The target was the UPF0102 protein DealDRAFT_1984 from Bacillota, possibly a single domain of it.

Target sequence: MKTLGQKGEELAVDHLRRAGYLILARNWRCERGEIDIVAKAGNILVFVEVKTRRSSRLGTPQEAVDFRKQEKLRHLAYRFINATGITAAEYRFDVAAVNAKNNTVTIIKNAF

Starting minibinder: MLEEALRLLEEYGPDNPLPAFVRMVSKARSREEAEEMKRAKLEALRRFGYSERDLRELEEVLRQAMEAVLRRR

The two are predicted to dock like this:
């Protein structure tokens, strides 16, 4: 049975694929935490945080990633790169804002 | 049976193509075996519906990862 978070992540993955992203990993975990999605957009390695909601309200604070989480994701990104050996010309952190009520996804590029 | 299916999906499925491949190649006994693992991975993903464009892009990613893993030995 899919949870709200699992459905939101599936919607985000489908959206990213249609937008031309190459999915490299989902739910990549190490002892310090998890990265929701790692993808490649051309020469850019993209780390995506999925934020799922049931509200129709846009631009809420719930879509923001706080500074502590931002720092954690930066550390996890470095661990991913080291563990896999992947390189890219640029690295980027995006937010996938998913509205589970109407199944829409908005990608906030360079969210931090 | 469920454990076996989950292992195969993790190893050859579309959710984690890069980390799963790195784990496979880390156990390769030769460059030839690693190349076979790459080919097998790409063929499996084709059957999961990856486009030819995505497979070409993924092949380059997997090649880079393979070289990084083999270089560490």
């Amino acid at each position: 049975m899919k949870t709200l978070g699992q459905k939101g992540e599936e919607l985000a993955v489908d959206h990213l694929r249609r937008a031309g992203y190459l999915i490299l990993a989902r739910n990549w975990r190490c002892e310090r935490g998890e990265i929701d999605i790692v993808a490649k957009a051309g020469n850019i390695l993209v780390f995506v945080e999925v934020k799922t909601r049931r509200s129709s309200r846009l631009g809420t604070p719930q879509e923001a990633v706080d500074f502590r989480k931002q720092e954690k994701l930066r550390h996890l990104a470095y661990r991913f790169i080291n563990a896999t050996g992947i390189t890219a010309a640029e690295y980027r952190f995006d937010v996938a804002a998913v509205n589970a009520k109407n199944n829409t996804v908005t990608i906030i590029k360079n969210a931090f | 049976m469920l454990e076996e299916a989950l292992r195969l999906l993790e190893e050859y499925g579309p959710d984690n193509p890069l980390p799963a491949f790195v784990r496979m190649v880390s156990k390769a006994r030769s460059r030839e075996e690693a190349e076979e693992m790459k080919r097998a991975k790409l063929e499996a993903l084709r059957r999961f519906g990856y486009s030819e464009r995505d497979l070409r892009e993924l092949e380059e990613v997997l090649r880079q990862a393979m070289e990084a893993v083999l270089r560490r030995r």

All structures here were modeled, and every effect on binding is a prediction drawn from them, not a measurement.

The first candidate, Y50I, underperformed the starting design in silico. Y50, in a binder loop, had only grazed target R17, L22 and I23, and isoleucine made no lasting contact at all. Even that light touch from the longer aromatic side chain may have been useful. The starting design remained the template.

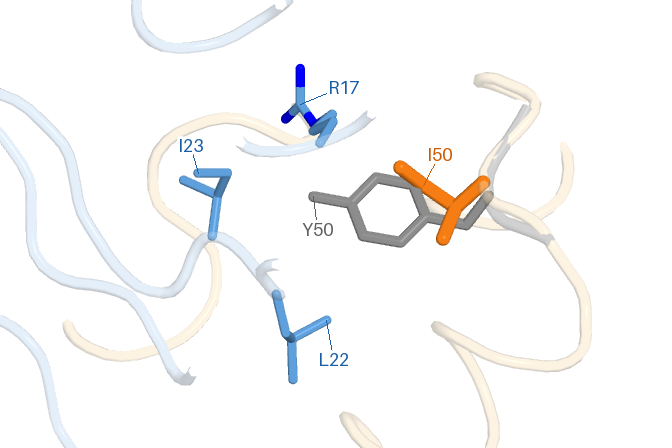
Binder mutation Y50I near target R17, L22 and I23, with the old side chain in gray, the new one in orange and target residues in blue. The close-ups each come from a single predicted structure, whose polar contacts are dashed; the text counts only contacts that most of the models share.

P17F, in binder helix 2, improved predicted binding. Proline and phenylalanine both rested against target L24, but the larger ring probably covered this hydrophobic strand residue better. Elsewhere, binder D15 gained contact with target I23 and a backbone hydrogen bond to A25, and binder E57 settled against target L22. This candidate became the template.

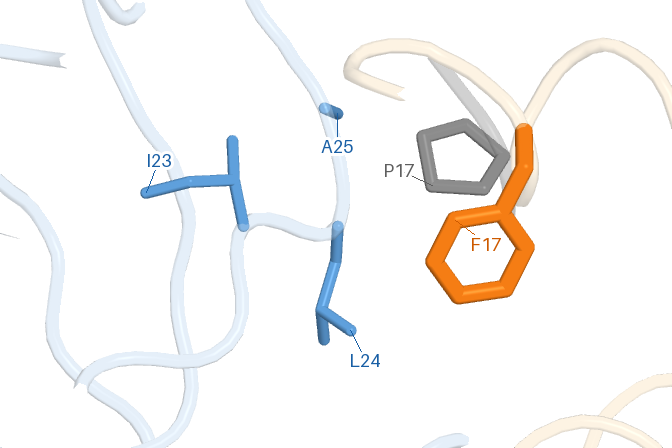
P17F beside target I23, L24 and A25.

With E57N, predicted binding was essentially unchanged. The glutamate in binder helix 4 had leaned on target L22, which the shorter, neutral asparagine only skimmed. Neither that contact nor the negative charge appeared to matter much, and the template kept E57.

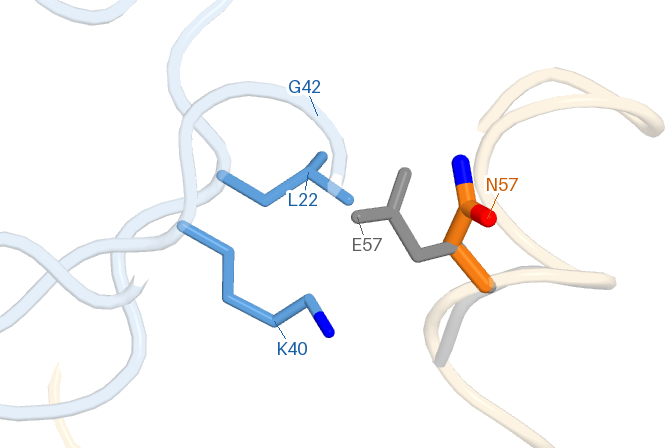
E57N with target L22, K40 and G42.

F17E sharply reduced predicted binding. Where the binder's phenylalanine had lain against target L24, the glutamate candidate could not be placed reliably on the target, so its contacts were unknown. A charged carboxylate is a poor partner for a leucine side chain, which plausibly explained the loss. F17 stayed.

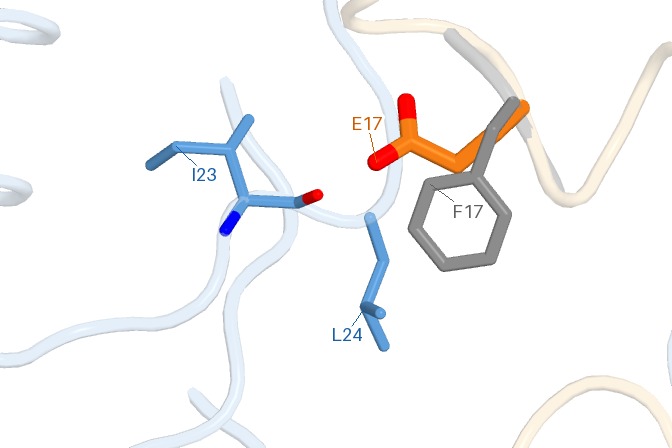
F17E next to target I23 and L24.

The A20I candidate outperformed the template in silico. Neither alanine nor isoleucine at this helix 2 position held a contact with the target, and binder N16 actually lost its packing against target A25 and R26. The contacts therefore did not explain the gain. The mutation was carried forward, making P17F/A20I the template.

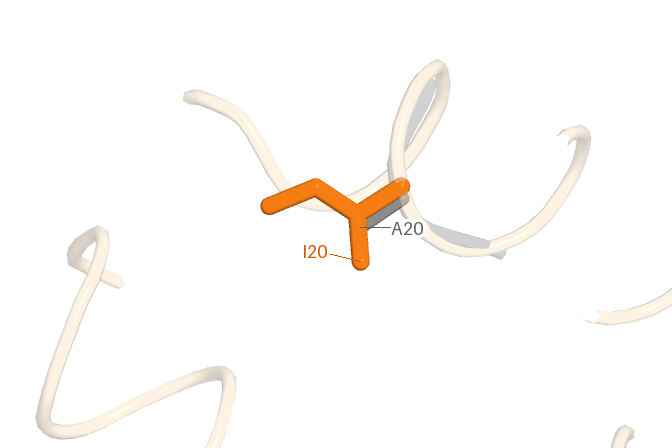
A20I, with no target residue close enough to be drawn.

V61L, in binder helix 4, left predicted binding about the same. Leucine met target K40 and I86 just as valine had. Binder N16 regained contact with target A25 and binder E57 formed a salt bridge to target K40, while binder Q64 lost a hydrogen bond to target T87. These shifts brought no net benefit, and V61 was retained.

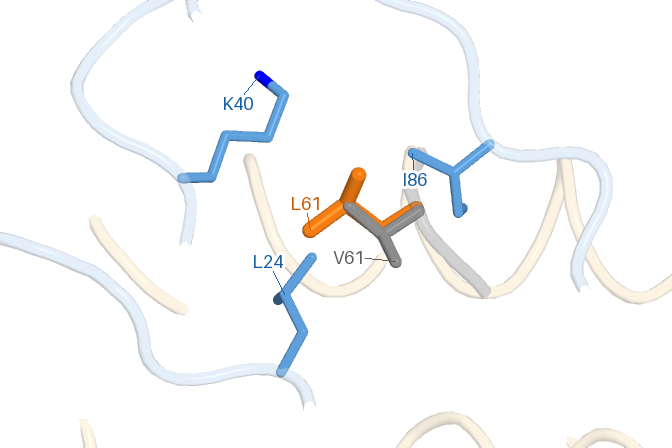
V61L among target L24, K40 and I86.

Predicted binding also held steady with L18V. In binder helix 2, L18 made a backbone-to-backbone hydrogen bond with target L24 and sat in a largely hydrophobic patch formed by L24, F80, T84 and I86. Valine kept all of this except the contact with F80, suggesting that reaching that ring was optional. The template kept L18.

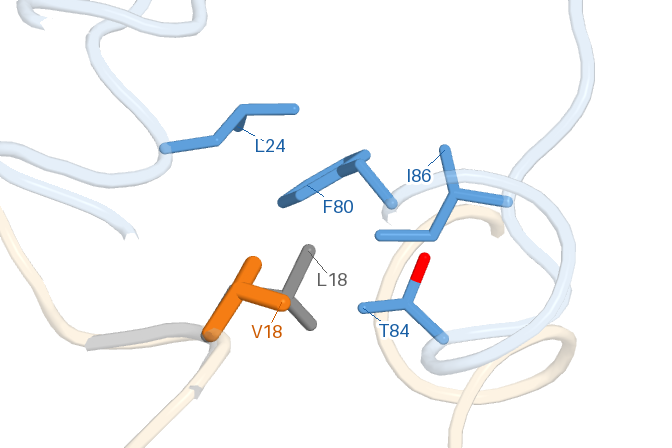
L18V against target L24, F80, T84 and I86.

Q64W underperformed the template in silico by a wide margin. From binder helix 4, glutamine had touched target I86 and hydrogen-bonded to T87, including its backbone. Tryptophan merely rested against T87. This target loop seemed to suit a slender amide, which can both donate and accept hydrogen bonds, better than a bulky ring. The mutation was dropped.

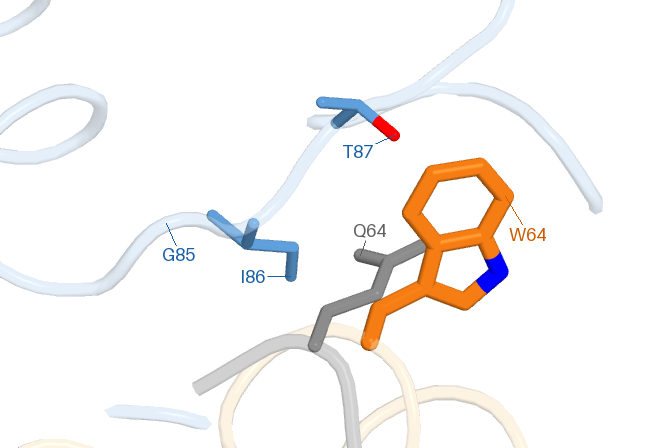
Q64W at target G85, I86 and T87.

Predicted binding improved with L58A, also in helix 4. The binder's leucine had pressed against target L22, whereas alanine hardly reached it, and binder E57 lost its contact there too. In exchange, binder F17 reached target L22 and binder V61 reached target L24. Removing bulk may have let these neighbors fit more closely against the strand. P17F/A20I/L58A became the template.

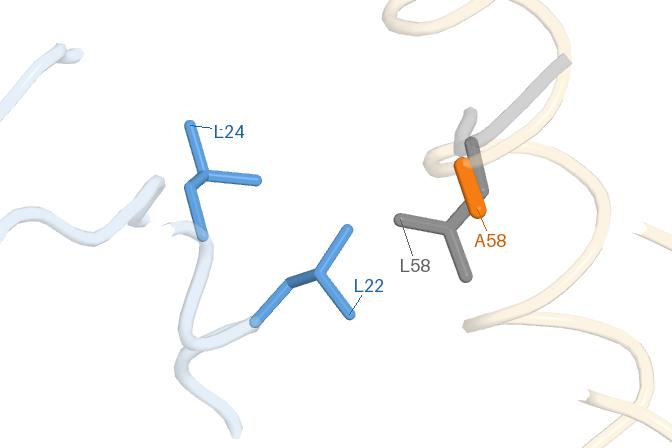
L58A facing target L22 and L24.

E57T made no appreciable difference in silico. In this template the binder's glutamate only brushed target L22, while threonine made fuller contact with both L22 and K40. As with the earlier asparagine, changing the contacts at this position had little effect, so E57 stayed.

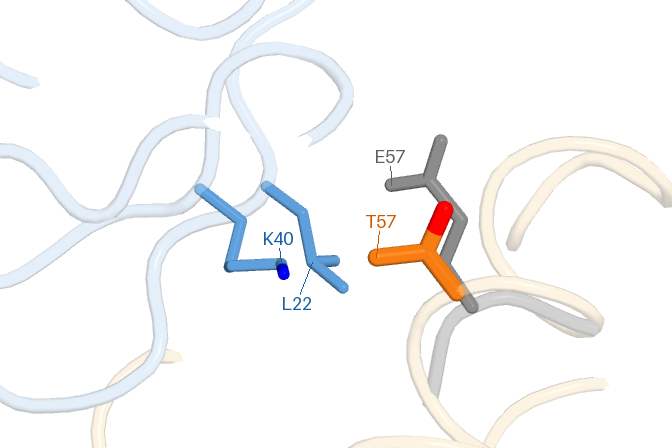
E57T alongside target L22 and K40.

V61L, tested again on the new template, left predicted binding unchanged. The binder's valine now touched target L24 as well as K40 and I86, and leucine met the same residues. The site apparently had room for the extra carbon but gained nothing from it. The mutation was not adopted.

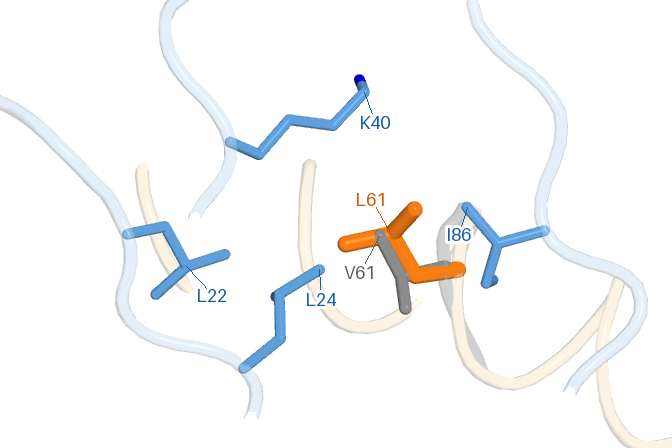
V61L in the L58A background, with target L22, L24, K40 and I86.

The K38M candidate performed on a par with the template in silico. This position in binder helix 3 had no persistent target contact as either lysine or methionine, consistent with the charge change having little effect. K38 was kept.

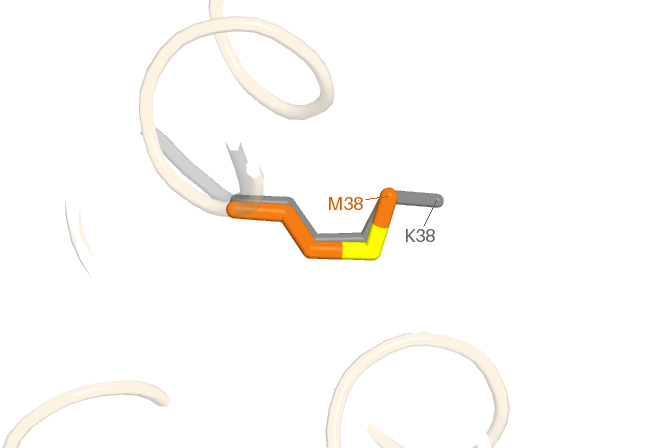
K38M, with no target residue within drawing range.

D15W greatly reduced predicted binding. The aspartate, in the binder loop before helix 2, had formed salt bridges with target R17 and R26, lain against I23 and R26, and hydrogen-bonded backbone to backbone with A25. The tryptophan candidate yielded no trustworthy binding geometry. Losing the negative charge between the arginines was a likely cause, perhaps compounded by bulk. D15 remained.

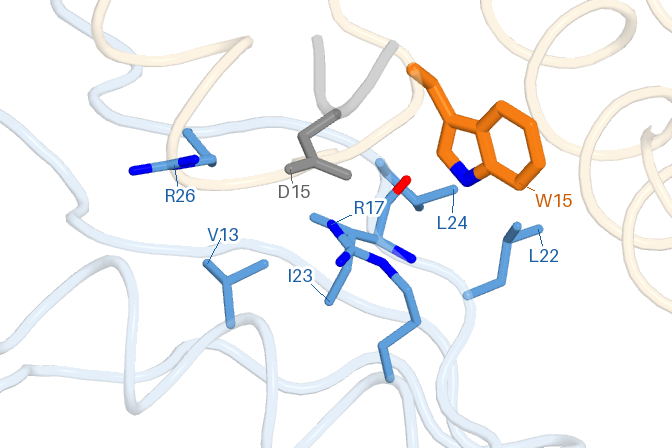
D15W laid onto the template's pose, with target V13, R17, L22, I23, L24 and R26.

For V61A, predicted binding was much the same as before. Binder V61 had contacted target L24, K40 and I86, while alanine was only just within reach of L24 and I86. Together with the leucine results, this suggested that side-chain size here mattered little over the range tested. The template kept valine.

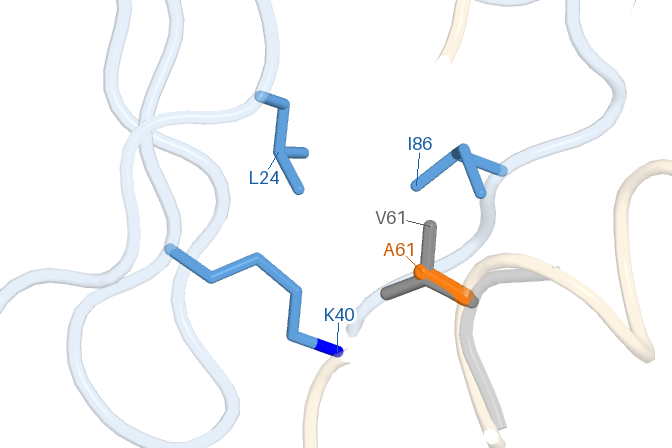
V61A near target L24, K40 and I86.

The D15Y candidate fell far below the template in silico. Tyrosine lay against target V13, R17, I23 and R26 and made backbone hydrogen bonds with A25 and R26, while binder F17 gained one with target L24. However, the aspartate's salt bridges to R17 and R26 were gone. As with tryptophan, the result pointed to a need for negative charge that added packing could not replace. The mutation was discarded.

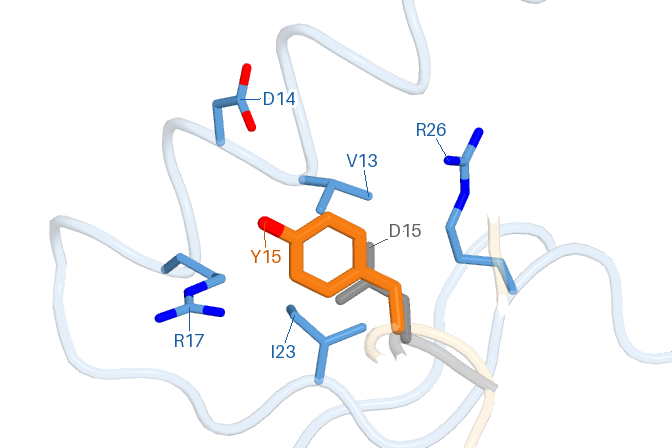
D15Y with target V13, D14, R17, I23 and R26.

Predicted binding dropped steeply with A65Y. The alanine in binder helix 4 had sat at the fringe of target T84 and I86. Tyrosine made firmer contact with T84, and binder Q64 picked up contact with target I86, but binder L18 and V22 both lost T84, and binder P19 lost target W28. The large ring may have wedged helix 2 away from the target. A65 was retained.

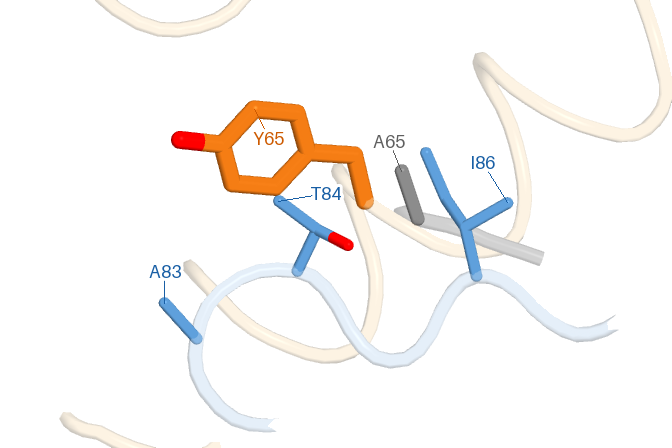
A65Y beside target A83, T84 and I86.

F17V heavily underperformed the template in silico. The binder's phenylalanine had spanned target L22 and L24, but valine only grazed L24. Binder Y50 also lost its contact with target L22, although binder D15 gained a backbone hydrogen bond to target R26. Since proline, glutamate and valine all fared worse than phenylalanine, the site appeared to favor a large nonpolar side chain. F17 stayed in place.

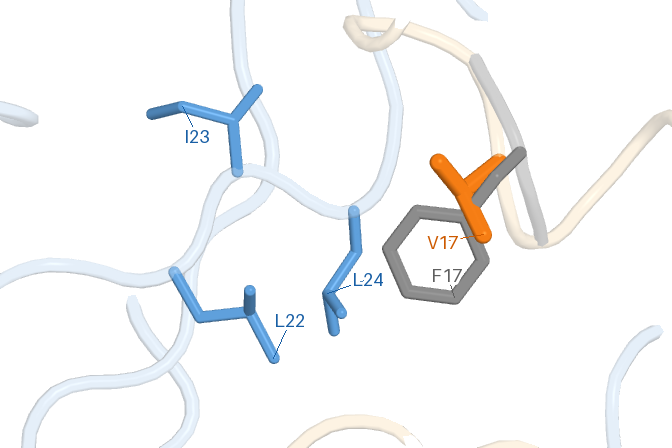
F17V over target L22, I23 and L24.

R23Q, in binder helix 2, had no clear effect on predicted binding. Neither arginine nor glutamine engaged the target consistently. A salt bridge appeared between binder E57 and target K40, again without an overall gain, and the template was left as it was.

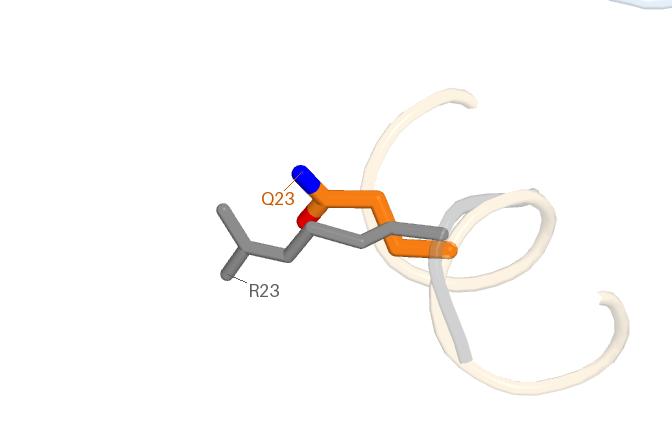
R23Q, with no target residue near enough to show.

The best design overall was P17F/A20I/L58A, which far outperformed the starting design in silico and had a confidently modeled interface.

Final sequence: MLEEALRLLEEYGPDNFLPIFVRMVSKARSREEAEEMKRAKLEALRRFGYSERDLREAEEVLRQAMEAVLRRR

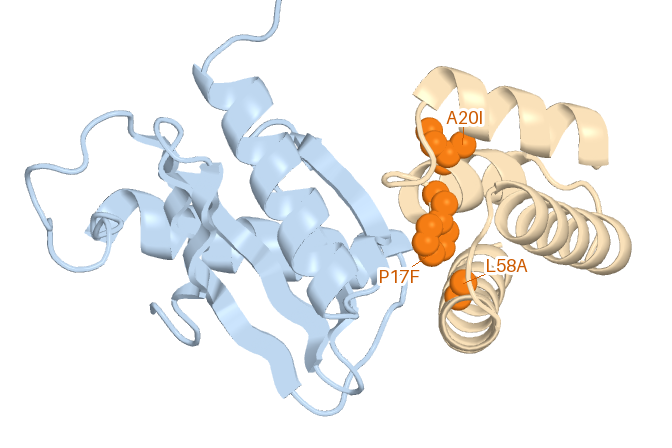
The final complex, with the target in pale blue, the binder in pale orange and the side chains that differ from the start as orange spheres.

The predictions favored a binder that followed the target strand from L22 to R26, combining charge pairing, backbone hydrogen bonds and hydrophobic cover. Binder position 15 did best as an aspartate bridging target R17 and R26, and position 17 as a large aromatic across target L22 and L24. Position 18 hydrogen-bonded through its backbone to target L24 and accepted either leucine or valine against L24, T84 and I86. Binder N16, P19 and V22 extended the interface over target A25, R26, W28 and T84, though they were never varied.

Around this core, the models preferred tyrosine to isoleucine at binder position 50, which joined D54 against target L22. They also favored small side chains at binder positions 58 and 65, and a hydrogen-bonding glutamine at 64 for target T87. Isoleucine at binder position 20 helped for reasons the contacts did not reveal, while positions 23, 38, 57 and 61 tolerated every substitution tried. The binder changes the predictions weighed most heavily against were aromatics at 15, an acidic or short branched side chain at 17, and bulky rings at 64 or 65.